Scientist: The target is a protein-tyrosine-phosphatase from Nevskiaceae, with this sequence: MFDRILVICTGNICRSPIAEGLLKARLSGKQVWSAGTMAMVGHGADPYSVEVSAEYGLDISAHRAQQLTLPMLQNADLVLTLDGSHSAWINGRYPQFRGKVHKLGKWRKDEDVPDPYRHPREDFVSAYQQMEAQVGDWLSKLK

The starting design is a 64-residue minibinder: MTQEEMEEIKEAAKQILEEYLSNPDSGYSEEDAELLERMIEIAENGDDFEEFQEVQKEFFERTF

Computed backbone of the complex, before any changes:
């Protein structure tokens, strides 16, 4: 069973806070958190990520970005990445954890979620909708 | 920011800088590389997390 789930993007401000919130909302009894490969440590989620999430009933306003570290990878049962660059970073630096690293979009032909950072609001809506669908695919696998 | 966090971000910056130096089609500019070099320098001196984060923010704003 996957009880400890870590979600990864680059800055930990636009994408992974949303995916973390979506997983937390749907997976009772599991630990979910997120981090970045090059995180904006201490920053809240992007204002658009917060605003769009709130419109869908998801509150991520308390999120604070944190940097991915070795202990986080050691403690995770499953690591979910938002695009191939995140997977490549982890697999290159920490190849011993390759077996637990998968894209959130794994079940949609390894679909990447484009980084909406500094893009128009509609790109955050699109990213939210992609992550919501991808999380939905994972739910039957994670129970 | 902790020292461990800054060290990990430094390693990410080094990896990006290596991509820039080895791949003419990397998409990074000389200005991007200068910011990465500055981040690495600050981290190797070990004492100014605030300056490190300011340079990192500038790098993020340039690359997106």
């Amino acid at each position: 069973m996957f009880d400890r789930i870590l979600v990864i993007c680059t800055g930990n401000i636009c994408r992974s806070p949303i995916a973390e919130g979506l997983l937390k909302a749907r997976l009772s009894g599991k630990q979910v958190w997120s981090a970045g490969t090059m995180a904006m440590v201490g920053h809240g989620a992007d204002p658009y990520s917060v605003e769009v999430s709130a419109e869908y009933g998801l509150d991520i306003s308390a999120h604070r970005a944190q940097q991915l570290t070795l202990p986080m990878l050691q403690n995770a049962d499953l690591v979910l990445t938002l695009d191939g660059s995140h997977s490549a970073w982890i697999n290159g630096r920490y190849p011993q954890f390759r077996g637990k690293v998968h894209k959130l979009g794994k079940w949609r032909k390894d679909e990447d979620v484009p980084d909406p950072y500094r893009h128009p609001r509609e790109d955050f809506v699109s990213a939210y909708q992609q992550m919501e669908a991808q999380v939905g695919d994972w739910l039957s696998k994670l129970k | 920011m902790t020292q461990e966090e800054m060290e990990e971000i430094k390693e990410a910056a080094k990896q990006i800088l290596e991509e820039y130096l080895s791949n003419p089609d990397s998409g990074y500019s000389e200005e991007d590389a200068e910011l990465l070099e500055r981040m690495i320098e600050i981290a190797e001196n070990g004492d100014d997390f605030e300056e490190f984060q300011e340079v990192q923010k500038e790098f993020f704003e340039r690359t997106f």

Where does it sit?

Colleague: On a surface made mostly of loops. Binder helix 1 lies against the target's M38, Q67, W89 and R93, while helix 3 runs past the target's M38 to V41 loop toward Y117 and R118. All structures and effects on binding here are computed, not measured.

Scientist: What does the binder mutation F60V do?

Colleague: It is predicted to impair binding severely. In helix 3, F60 rests against the target's T10, G11, M38, M40 and Y117, and with valine no reliable complex emerges. The short side chain probably cannot span that patch. The starting design remains the current lead.

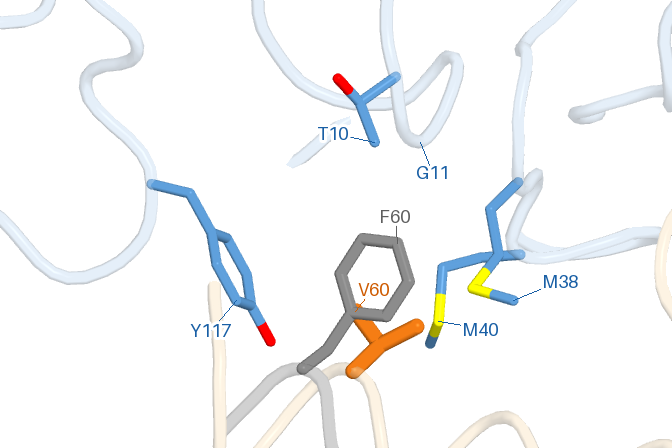
F60V, with the old side chain gray, the new one orange, and target T10, G11, M38, M40 and Y117 blue. The close-ups each come from a single predicted structure, whose polar contacts are dashed; the description keeps to bonds found in a majority of the models.

Scientist: And L36P, in helix 2?

Colleague: Predicted affinity falls. L36 only grazes target M38, yet the variant cannot be placed with confidence. Proline lacks the backbone NH a helix needs, so the damage may be to the binder's fold.

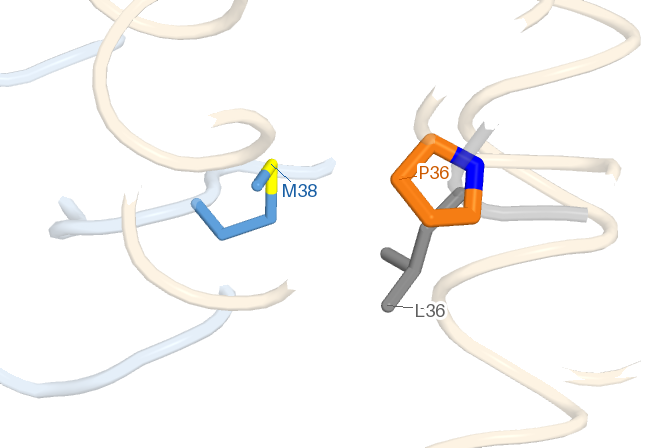
L36P beside target M38.

Scientist: What about Q56F, in helix 3?

Colleague: The modelled interaction gets stronger, making this the current lead. Q56 hydrogen-bonds to the backbone of target M38 and A39 and touches M40. Phenylalanine gives up those bonds and lies against all of these nonpolar residues, which plausibly suit its ring. Other contacts shift: binder K57 reaches target H43 and E61 gains a backbone hydrogen bond with target R118, while binder I9, M39 and F60 lose their packing against M38.

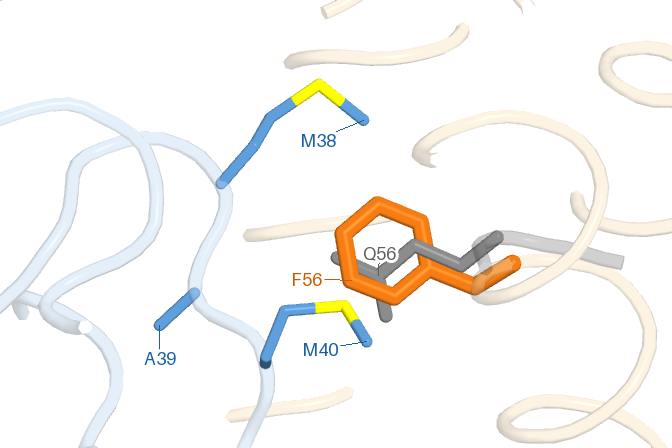
Q56F with target M38, A39 and M40.

Scientist: How does E8D+E61D fare?

Colleague: It is predicted to be strongly deleterious. In helix 1, E8 forms a salt bridge with target R93, hydrogen-bonds to Y94 and touches Q67 and T69; in helix 3, E61 has its bond with R118. The variant has no dependable placement. Aspartate keeps the charge but may lack the reach, though neither mutation is tested separately.

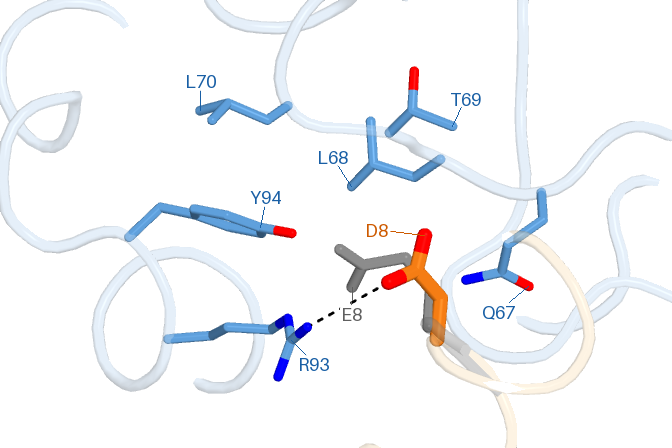
E8D among target Q67, T69, R93 and Y94.

Scientist: What happens with E11S+F56L+F64V?

Colleague: Predicted affinity falls sharply. S11 trades packing against target R93 for a hydrogen bond, and L56 keeps target M38 but loses A39 and M40. At the binder's tail, V64 touches target Y117, whereas F64 meets T10 and M38 and has a backbone bond with R118. Binder A12 and I16 also leave M38. Together, the smaller side chains probably cover too little surface.

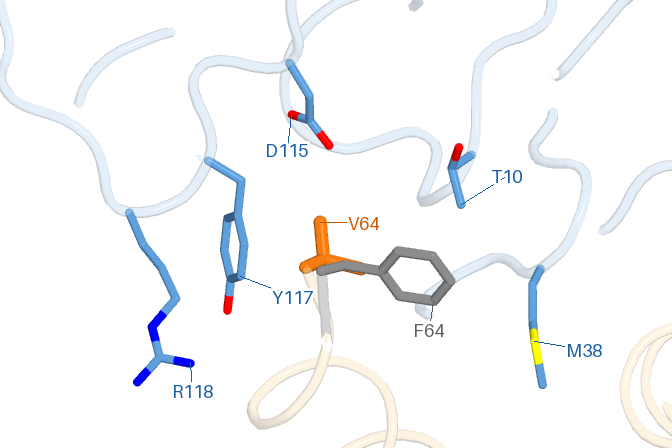
F64V near target T10, M38, Y117 and R118.

Scientist: And E11Q+Q15G+F59Y?

Colleague: The modelled interaction gets weaker. Q11 still leans on target R93, and Y59, like F59, just brushes M38. G15 loses a faint contact with target W89, and binder F64 exchanges M38 for Y117. Glycine may destabilize helix 1, but this trial cannot separate the causes.

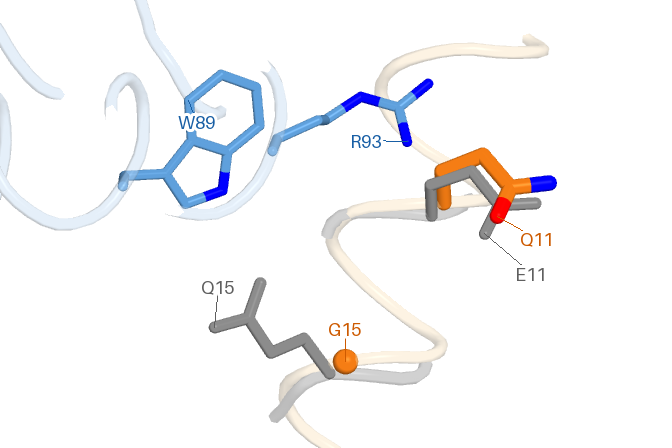
E11Q+Q15G with target W89 and R93.

Scientist: What does A12K do in helix 1?

Colleague: It is predicted to impair binding greatly in this design. Lysine touches target M38 and W89 just as alanine does, but farther away binder K57 loses target H43 and F64 loses its bond with R118. Accommodating the longer side chain may shift the binder.

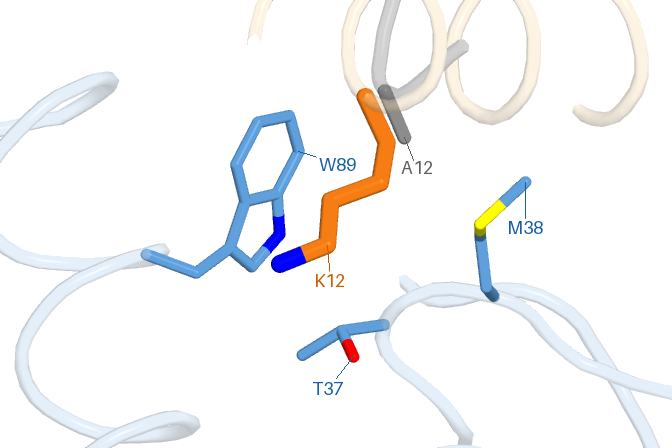
A12K beside target T37, M38 and W89.

Scientist: How about Q3R+Q53M?

Colleague: Predicted affinity rises, and both mutations join Q56F in the current lead. Position 3 has no lasting target contact with either side chain. In helix 3, Q53's hydrogen bond to the backbone of target V41 gives way to methionine packing against M40 and V41, and binder F64 picks up Y117. A flexible nonpolar chain plausibly suits that loop, although a contribution from R3 cannot be excluded.

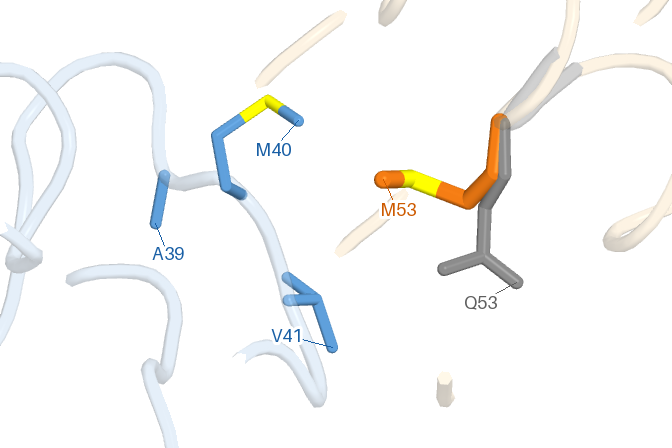
Q53M with target A39, M40 and V41.

Scientist: What comes of A12K+E37K?

Colleague: The modelled interaction gets much weaker. Position 12 leaves target M38 and W89 for the target's own M1, outside the site, and binder M53 loses V41, suggesting a displaced binder. Position 37, in helix 2, makes no stable contact before or after, so its role is unclear.

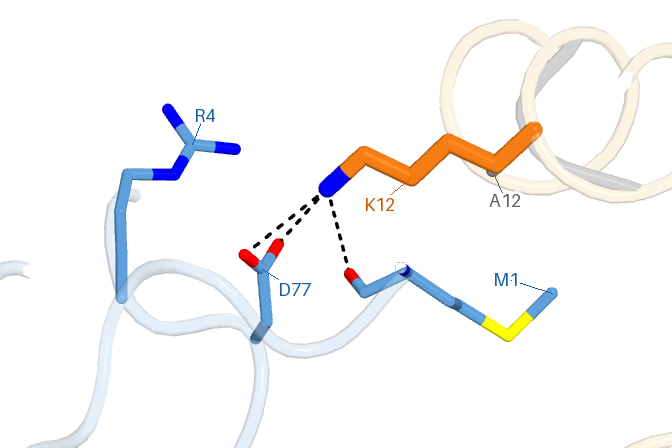
A12K near target M1, R4 and D77, with the old binder laid onto the new pose.

Scientist: And Q15T+E61M?

Colleague: That pair is predicted to be neutral, so the current lead stays. T15 retains the contact with target W89, and M61 keeps the backbone hydrogen bond with R118. A bond made by the main chain need not depend on the side chain, which may explain the tolerance at 61.

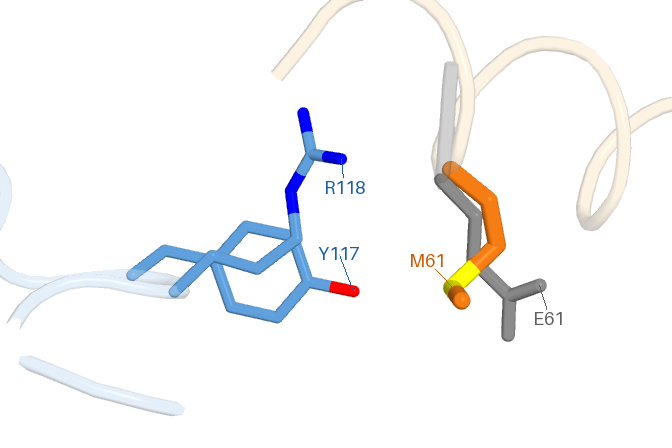
E61M beside target Y117 and R118.

Scientist: What about A13E+Q15Y, both in helix 1?

Colleague: They are predicted to be deleterious together. Position 13 still skims target M38 and position 15 still meets W89, while binder F60 loses a contact with target I13. Those small differences do not clearly explain the result.

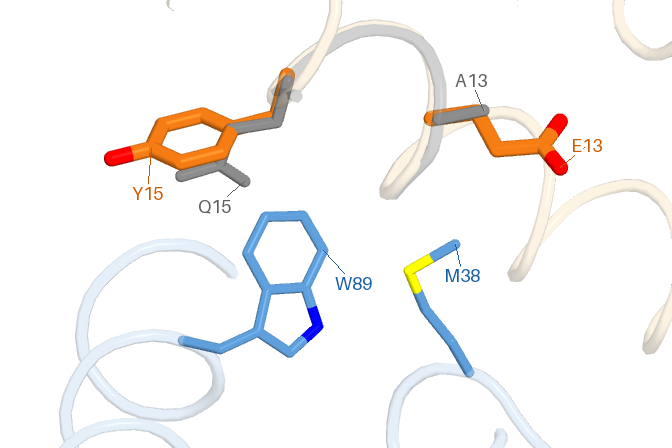
A13E+Q15Y with target M38 and W89.

Scientist: What does M1R+E4H do at the binder's N-terminus?

Colleague: Predicted affinity falls steeply. Binder M1 rests on target V41, whereas arginine finds no steady partner. H4 keeps target T69 but loses P71. Elsewhere, binder F49 picks up V41 and Q15 leaves W89. A charged side chain may suit V41 poorly, though either mutation could be responsible.

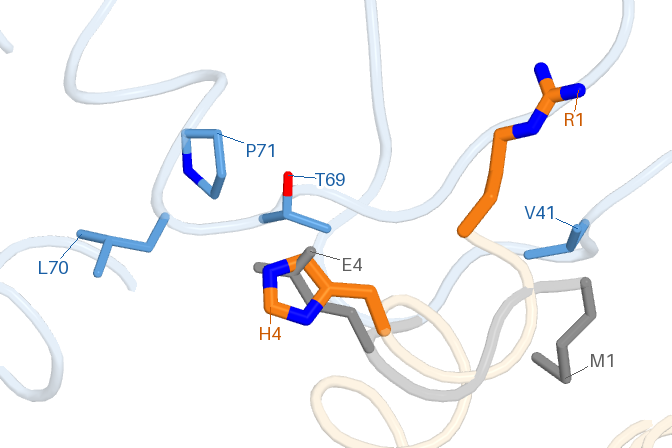
M1R+E4H near target V41, T69 and P71.

Scientist: And M53V?

Colleague: It is predicted to be highly deleterious. Methionine reaches target M40 and V41, but valine holds neither. Binder K57 also loses H43, although Q15 gains a hydrogen bond to W89. Since the longer glutamine reaches this loop too, length seems to matter here, and valine is also less favorable in a helix.

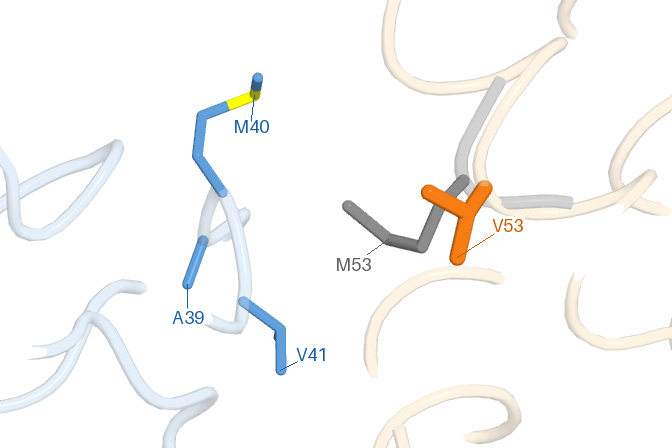
M53V with target A39, M40 and V41.

Scientist: How does M1F+E8D+K57Q turn out?

Colleague: The modelled interaction gets far weaker. In the current lead, M1 touches target V41, E8 bonds with R93 and Y94, and K57 lies along M40 and H43. The variant yields no trustworthy complex to compare. E8D is again a suspect, but again it is not alone.

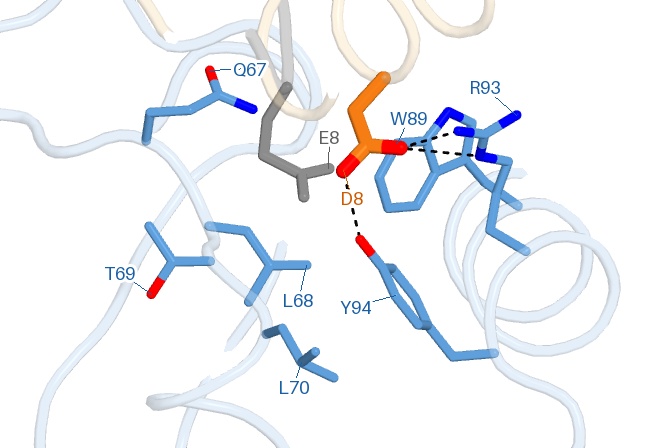
E8D with target Q67, T69, W89, R93 and Y94.

Scientist: What about E8W by itself?

Colleague: It is predicted to impair binding drastically, leaving the binder's position uncertain. Tryptophan cannot replace the salt bridge to target R93, and its bulk may fit poorly beside Q67, T69 and Y94. This trial shows that position 8 is sensitive on its own.

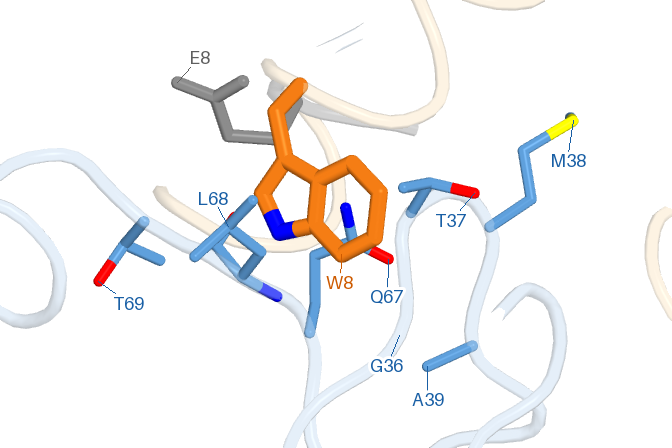
E8W near target M38, Q67 and T69, with the variant laid onto the earlier design's pose.

Scientist: And M1F+E8V+F60Q?

Colleague: Predicted affinity falls a long way, and no convincing complex forms in the model. Valine removes the carboxylate facing target R93 and Y94, glutamine replaces the ring against G11, I13, M40 and Y117, and the residue on V41 changes too. This fits the sensitivity of positions 8 and 60 without showing which matters more.

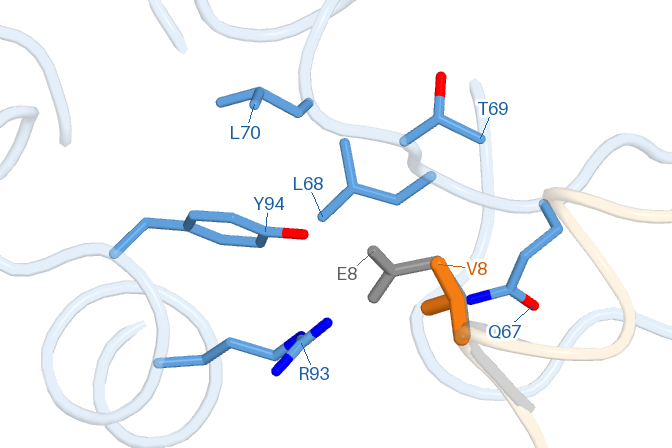
E8V near target Q67, T69, R93 and Y94, with the variant laid onto the earlier design's pose.

Scientist: What happens with A12K+F56H+T63V?

Colleague: The combination is predicted to improve binding and becomes the current lead. K12 keeps alanine's contacts with target M38 and W89. H56 stays against M38, exchanging packing on A39 and M40 for a hydrogen bond to the A39 backbone. In helix 3, V63 lightly touches target R118, where threonine has no regular contact. Histidine's compact polar ring may suit a loop offering both nonpolar side chains and exposed backbone, but no single mutation can take the credit. Given its earlier trials, A12K appears to depend on context, in a way the contacts do not explain.

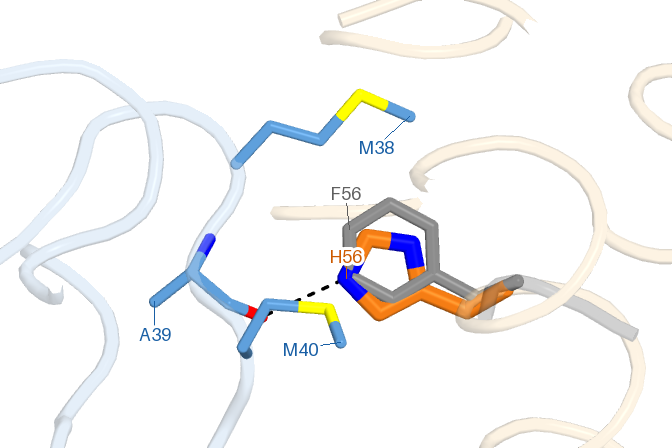
F56H with target M38, A39 and M40.

Scientist: And H56Y+V63L?

Colleague: The modelled interaction gets much weaker. Y56 lies against target M38 and A39 and hydrogen-bonds to both backbones, but L63 loses the light touch on R118. Binder E5 and M53 also lose V41, and K57 loses M40. The longer tyrosine may make its bonds at its neighbors' expense, though leucine could contribute.

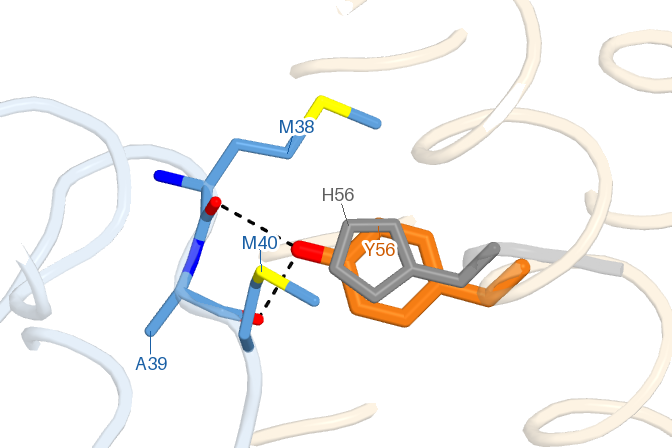
H56Y with target M38, A39 and M40.

Scientist: Which design comes out best overall?

Colleague: The one carrying Q3R+A12K+Q53M+Q56H+T63V relative to the start. Its predicted affinity is far higher, and its interface is modelled with confidence: MTREEMEEIKEKAKQILEEYLSNPDSGYSEEDAELLERMIEIAENGDDFEEFMEVHKEFFERVF

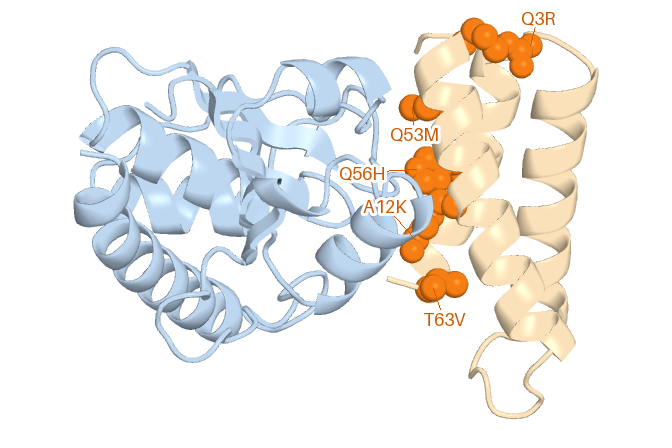
The final complex, with the target pale blue, the binder pale orange and side chains that differ from the start as orange spheres.

Scientist: So what does this target want from a binder?

Colleague: The predictions favor glutamate at binder position 8, facing target R93 and Y94, and phenylalanine at 60, against G11, M40 and Y117. Along the target's M38 to V41 loop, they favor a long nonpolar side chain at 53 and a phenylalanine or histidine ring at 56. Binder M1, E4 and F64 also seem worth keeping, though that evidence comes from combined mutations. Positions 15 and 61 tolerate threonine and methionine together.

They argue against valine at 53 or 60, any of the tested replacements for E8, and proline at 36 in helix 2. Leucine and tyrosine at 56 fare poorly in the combinations tried, and lysine at 12 is favored only alongside H56 and V63.